# Design review: a nanobody against a pinniped allergen chain

The target is major allergen I polypeptide chain 1-like isoform X2 from Pinnipedia, or possibly one domain of it: MKPAGALVLLWAASLLLSGRDCKICSAVSDDVTLFLTGTTEEYVQEVAQYRNESIILENAKSLKECIDGKMTADDKTNAVNVLDKIYASPLC

The starting binder is a 115-residue nanobody (VHH): QLQLVESGGGLVQAGGSMRLSCAASRNTYTYIVGWHRQAPGKQRELVAKIIARLIEYADSVKGRFTISRDNTKNTVYLQMNSLKVEDTAVYYCAAGKLLFPEEYWGQGTQVTVSS

The site is largely helical. On the target, Ser26, Ser29, Asp30, Thr33, Thr37 and Glu42 form a polar stretch, while a second helical segment presents Lys76, Thr77, Val80, Asn81, Leu83 and Asp84. Loops add Thr39, Ile86, Tyr87 and Ala88.

All structures and changes in binding described here are computed, and none is measured. Residues are numbered sequentially along each chain, without an antibody scheme. Each design is made from and compared with the best so far, called the template. The first template is the starting nanobody, which cannot be placed reliably on the target.

## 1. R53K

R53K, in CDR2, is predicted to bind worse than the template. Lysine keeps the positive charge but offers fewer hydrogen-bond donors than arginine. Neither version has a dependable pose, so no particular contact explains the loss.

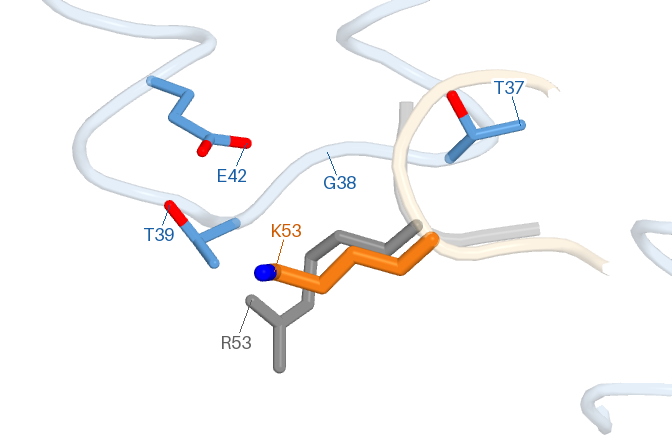
R53K, with the old side chain in gray, the new one in orange, and target residues Thr37, Thr39 and Glu42 in blue. Dashes in these pictures mark polar contacts in a single prediction; the description keeps to bonds found in a majority of the models.

## 2. E56T+K97S

E56T+K97S scores below the template. Short hydroxyl side chains replace an acid in CDR2 and a base in CDR3, leaving the net charge unchanged. Either charge could matter locally, but the binding geometry is too uncertain to tell.

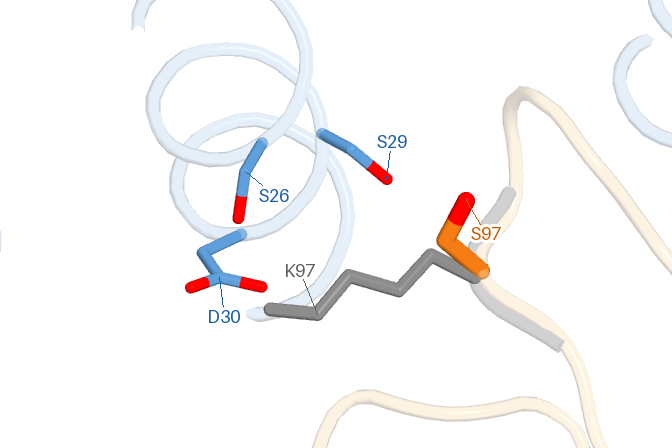
K97S with target residues Ser26, Ser29 and Asp30.

## 3. R53G+L54V

R53G+L54V is computed to be unfavorable. Both mutations shrink CDR2 side chains, and glycine also frees the backbone. A looser loop with less surface to bury is a possible cause, though no reliable pose supports it.

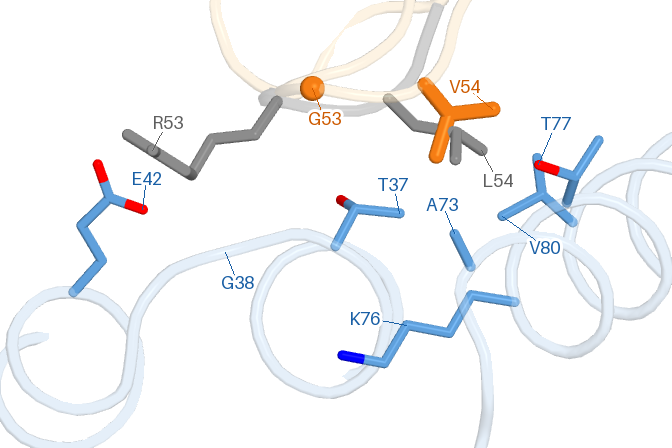
R53G and L54V with target residues including Thr37, Glu42, Lys76 and Thr77.

## 4. A52N+K97N

With A52N+K97N, the design ranks lower. A small methyl group in CDR2 gives way to a larger, polar side chain, and CDR3 loses a positive charge. The placement is uncertain, and the two effects cannot be separated.

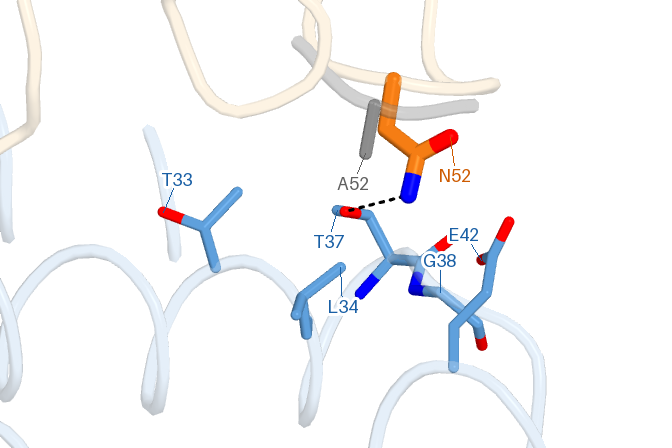
A52N with target residues including Thr33, Leu34 and Thr37.

## 5. T30R+L54T

T30R+L54T comes out behind in the prediction. CDR1 gains a long, charged side chain in place of a compact one, while CDR2 loses hydrophobic bulk. There are no trustworthy contacts to show which matters more.

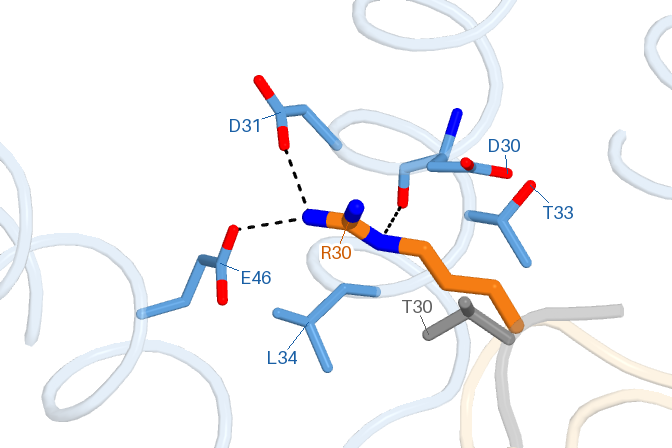
T30R with target residues including Asp30, Thr33 and Leu34.

## 6. Y29R+L98N

The prediction puts Y29R+L98N below the template. It trades an aromatic ring in CDR1 and a leucine in CDR3 for strongly polar groups. These generally cost more to bury, although the model does not establish where either sits.

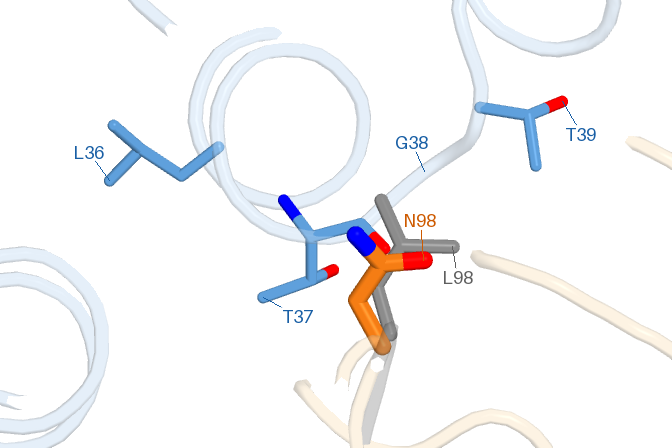
L98N with target residues Leu36 to Thr39, the old binder laid onto the new pose.

## 7. I51E+K97Y

I51E+K97Y is expected to bind worse. Adding an acid to CDR2 and removing a base from CDR3 makes the binder more negative. That may suit a site bearing acidic residues poorly, but the pose remains unresolved.

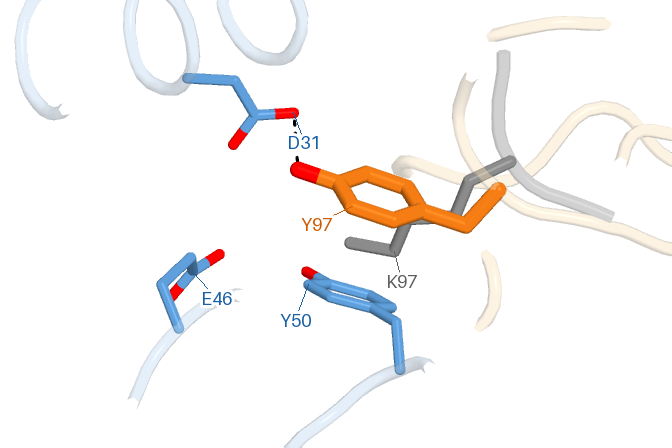
K97Y with target residues Asp31, Glu46 and Tyr50, the old binder overlaid on the new pose.

## 8. T30N+L99G

T30N+L99G ranks about level with the template and is not carried forward. Position 30 in CDR1 stays polar, while position 99 in CDR3 loses its side chain. A tie between two uncertainly placed designs says little about whether that leucine is dispensable.

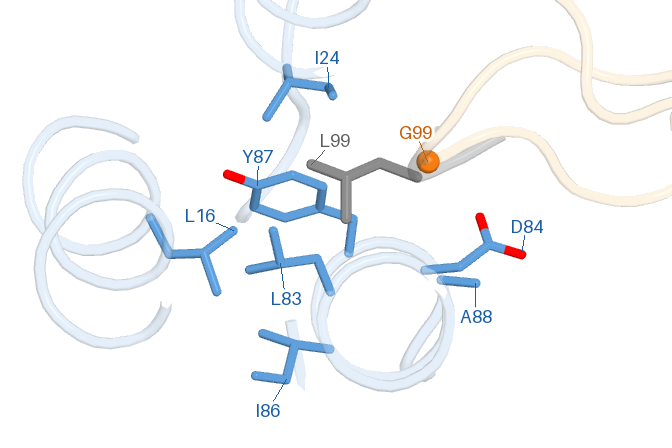
L99G with target residues including Leu16, Leu83, Ile86 and Ala88.

## 9. I51T

I51T is computed to be unfavorable. Threonine retains isoleucine's branching near the backbone but is smaller and more polar. As a lone mutation, it suggests that this CDR2 position prefers a hydrophobic side chain, with no firm pose to confirm why.

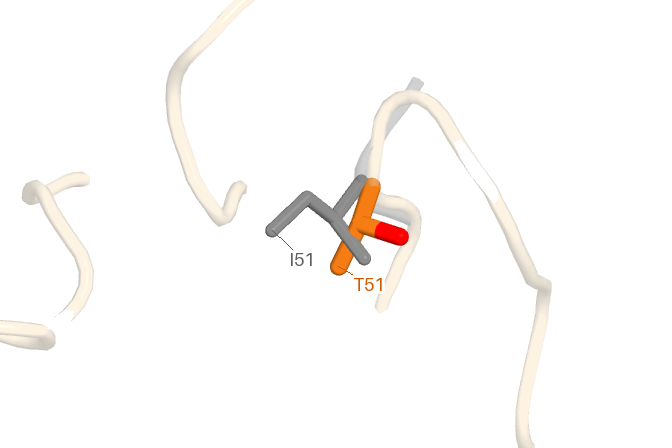
I51T, with the old binder laid onto the new pose and no target residue near enough to draw.

## 10. L54W

The L54W design scores below the template. This CDR2 position stays hydrophobic but gains a large, rigid ring system. Its contacts are uncertain, yet extra nonpolar surface alone evidently does not help.

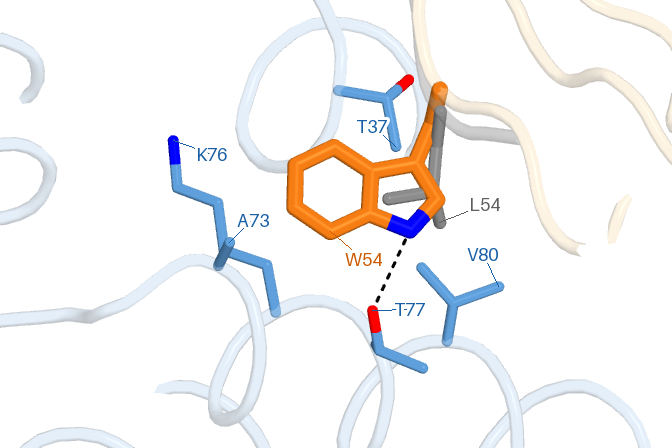
L54W with target residues including Thr37, Lys76, Thr77 and Val80.

## 11. I51N+E56R

I51N+E56R ranks lower. Within CDR2, one position turns polar and another reverses its charge, again without a settled pose. The result agrees with the other polar replacements of the binder's Ile51, although Arg56 may share the cost.

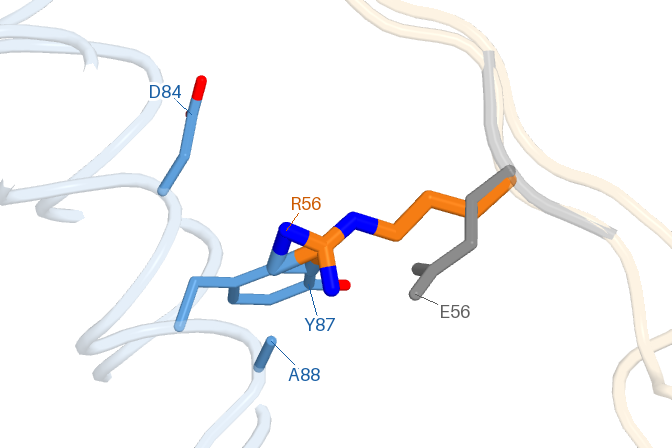
E56R with target residues Asp84, Tyr87 and Ala88, the old binder superimposed on the new pose.

## 12. L54R

L54R is predicted to bind worse, and no dependable contacts account for it. Arginine and tryptophan each trail leucine as single mutations, suggesting that this CDR2 position favors a moderately sized aliphatic group.

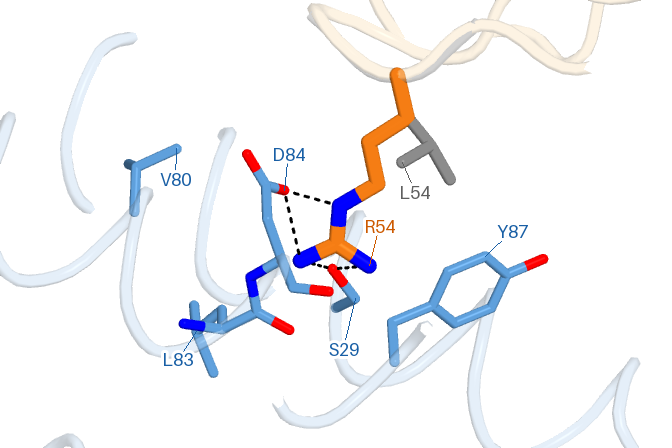
L54R with target residues including Val80, Leu83 and Asp84, the old binder laid onto the new pose.

## 13. E56D+P101N

E56D+P101N comes out far ahead in the prediction and becomes the template. Where the starting nanobody has no reliable placement, this design has definable contacts. Asp56 in CDR2 rests against the target's Thr77, and Asn101 in CDR3 lies against the target's Tyr87.

Aspartate keeps glutamate's charge on a shorter side chain, which may fit more easily beside the helix. Asparagine releases proline's backbone constraint and could let CDR3 rearrange. Because the mutations arrive together, neither can take the credit alone.

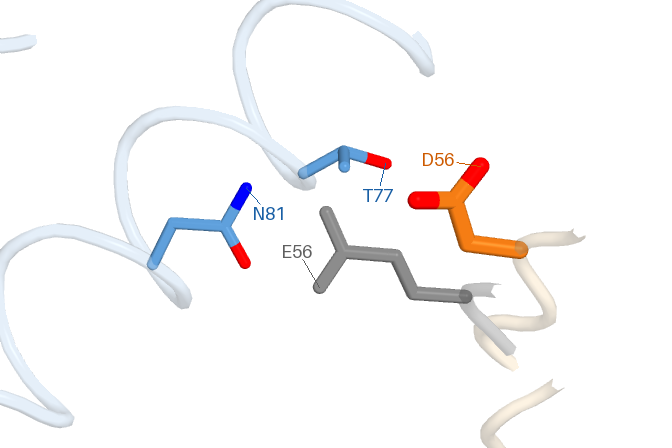
E56D with target residues Thr77 and Asn81.

## 14. F100I

F100I scores above the template and is carried forward. In CDR3, Phe100 contacts the target's Cys25, Ser26 and Ser29, whereas Ile100 keeps only the serines. The binder's Leu98 also loses its contact with the target's Thr33.

The gain therefore does not come from any added contact. One plausible reading is that a compact, branched side chain sits more comfortably against these small helix residues than an aromatic ring does.

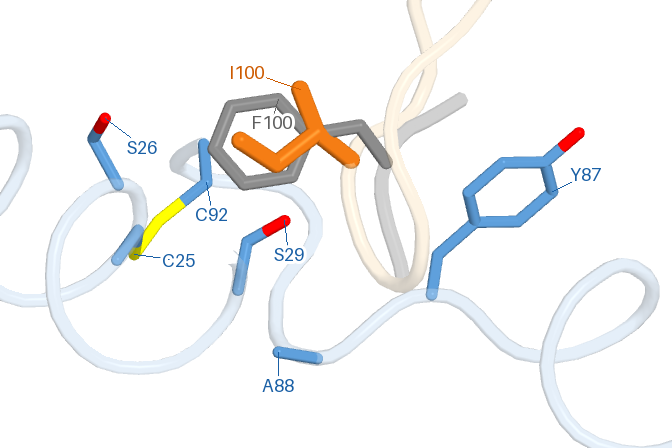
F100I with target residues including Cys25, Ser26 and Ser29.

## 15. R53Y

R53Y is computed to be unfavorable, so the template keeps Arg53. With either residue, this CDR2 position forms a backbone-to-backbone hydrogen bond with the target's Thr37 and leans against its Thr39.

These unchanged contacts do not explain the drop. Losing a positive charge near the target's Glu42 might contribute, but lysine also ranks lower in design 1. Any preference seems to involve arginine's reach or shape as well as its charge.

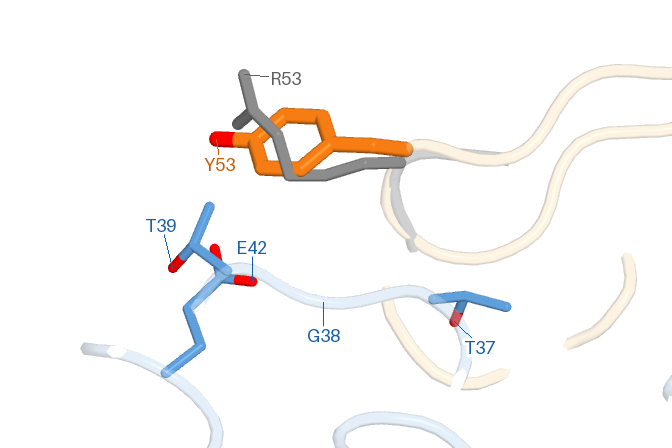
R53Y with target residues Thr37, Gly38, Thr39 and Glu42.

## 16. R53K+L54F

R53K+L54F is predicted to bind far worse and is set aside. Lys53 preserves arginine's backbone hydrogen bond to the target's Thr37 and its contact with Thr39. Like leucine, Phe54 meets the target's Thr37, Lys76 and Thr77, but it no longer reaches Val80. Elsewhere, the binder's Asp56 parts from Thr77, and its Leu98 regains the target's Thr33.

The ring may shift how CDR2 sits against the helix, consistent with the poor showing of tryptophan. However, R53K is also unfavorable alone in the starting nanobody, so both mutations may contribute.

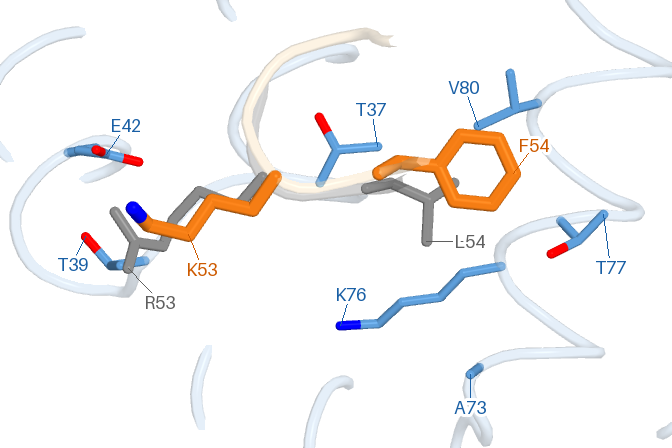
R53K and L54F with target residues including Thr37, Thr39, Thr77 and Val80.

## 17. I32L+N101P

I32L+N101P ranks higher and becomes the template. In CDR1, Leu32 contacts the target's Asp84 just as isoleucine does. In CDR3, Asn101 only grazes the target's Tyr87 and Cys92 in the outgoing template, while Pro101 sits against Tyr87. The binder's Lys97 gains a hydrogen bond to the target's Ser26, while binder residues Leu54 and Leu99 lose contact with the target's Val80 and Val32, respectively.

Proline often packs well against aromatic rings and may steady the loop, though its effect is not separated from that of Leu32. Its return shows that Asn101 is unnecessary in this background, which points indirectly to Asp56 in design 13. Losing Val80 here also makes that contact an unlikely sole explanation for design 16.

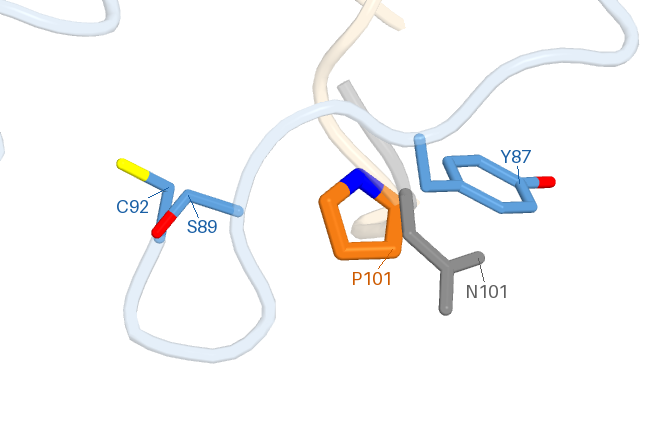
N101P with target residues Tyr87, Ser89 and Cys92.

## 18. K97V

K97V scores far below the template and is not kept. Lys97 in CDR3 forms a salt bridge with the target's Asp30 and a hydrogen bond to its Ser26. Valine, short and uncharged, makes neither and merely brushes the target's Ser29. The binder's Leu99 also loses its backbone hydrogen bond with the target's Ala88, suggesting that the lysine helps position the rest of the loop.

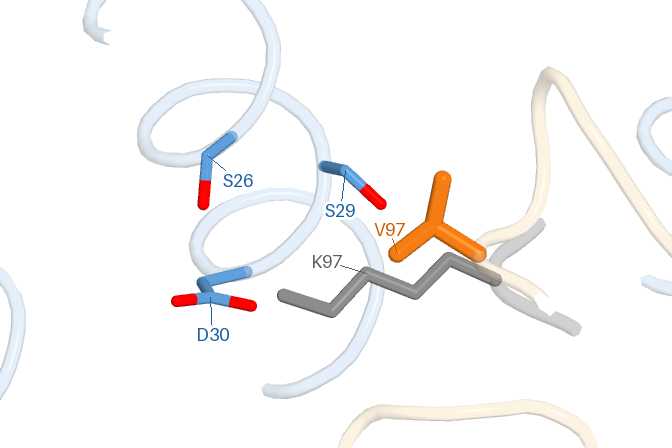
K97V with target residues Ser26, Ser29 and Asp30.

## The final design and what the target wants

Design 17 is the best overall. It differs from the start by I32L+E56D+F100I, ranks far higher and has a confidently predicted interface.

Its sequence is: QLQLVESGGGLVQAGGSMRLSCAASRNTYTYLVGWHRQAPGKQRELVAKIIARLIDYADSVKGRFTISRDNTKNTVYLQMNSLKVEDTAVYYCAAGKLLIPEEYWGQGTQVTVSS

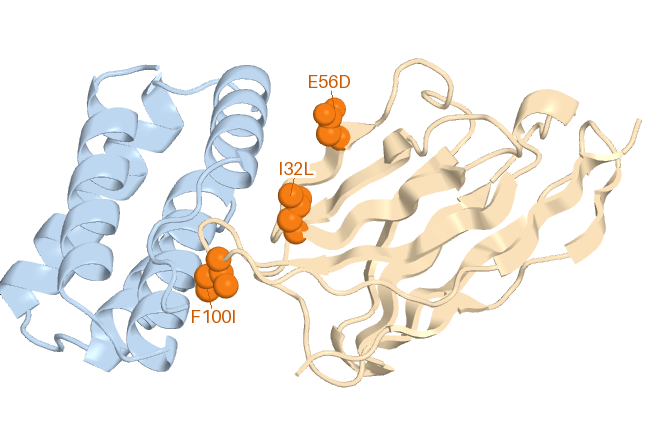
The whole final complex, with the target in pale blue, the binder in pale orange and side chains that differ from the start as orange spheres.

In CDR3, the predictions favor a long, positive side chain followed by a hydrophobic run. Lys97, paired with the target's Asp30 and Ser26, has the clearest support. Leu98 lies against the target's Leu83 and Asp84, and Leu99 meets the target's Leu16, Leu83 and Ile86, with both also making backbone hydrogen bonds. Isoleucine is preferred to phenylalanine at position 100, and Pro101 fits against the target's Tyr87.

In CDR2, they favor nonpolar Ile51 and Ala52 against the target's Thr33 and Thr37, a medium aliphatic Leu54, and probably the short acid Asp56 beside the target's Thr77. In the final model, Arg53 combines its backbone hydrogen bond with a salt bridge to the target's Glu42, and Lys49 hydrogen-bonds to the target's Asn81. In CDR1, Tyr29 and Thr30 hydrogen-bond to the target's Glu42 and Asp30, respectively, although neither is tested alone.

The predictions disfavor trading the binder's Lys97 for a short nonpolar residue, making position 51 polar, replacing Arg53, or putting an aromatic or long, charged group at position 54. Preferences that rest on paired mutations or uncertain poses are the least secure.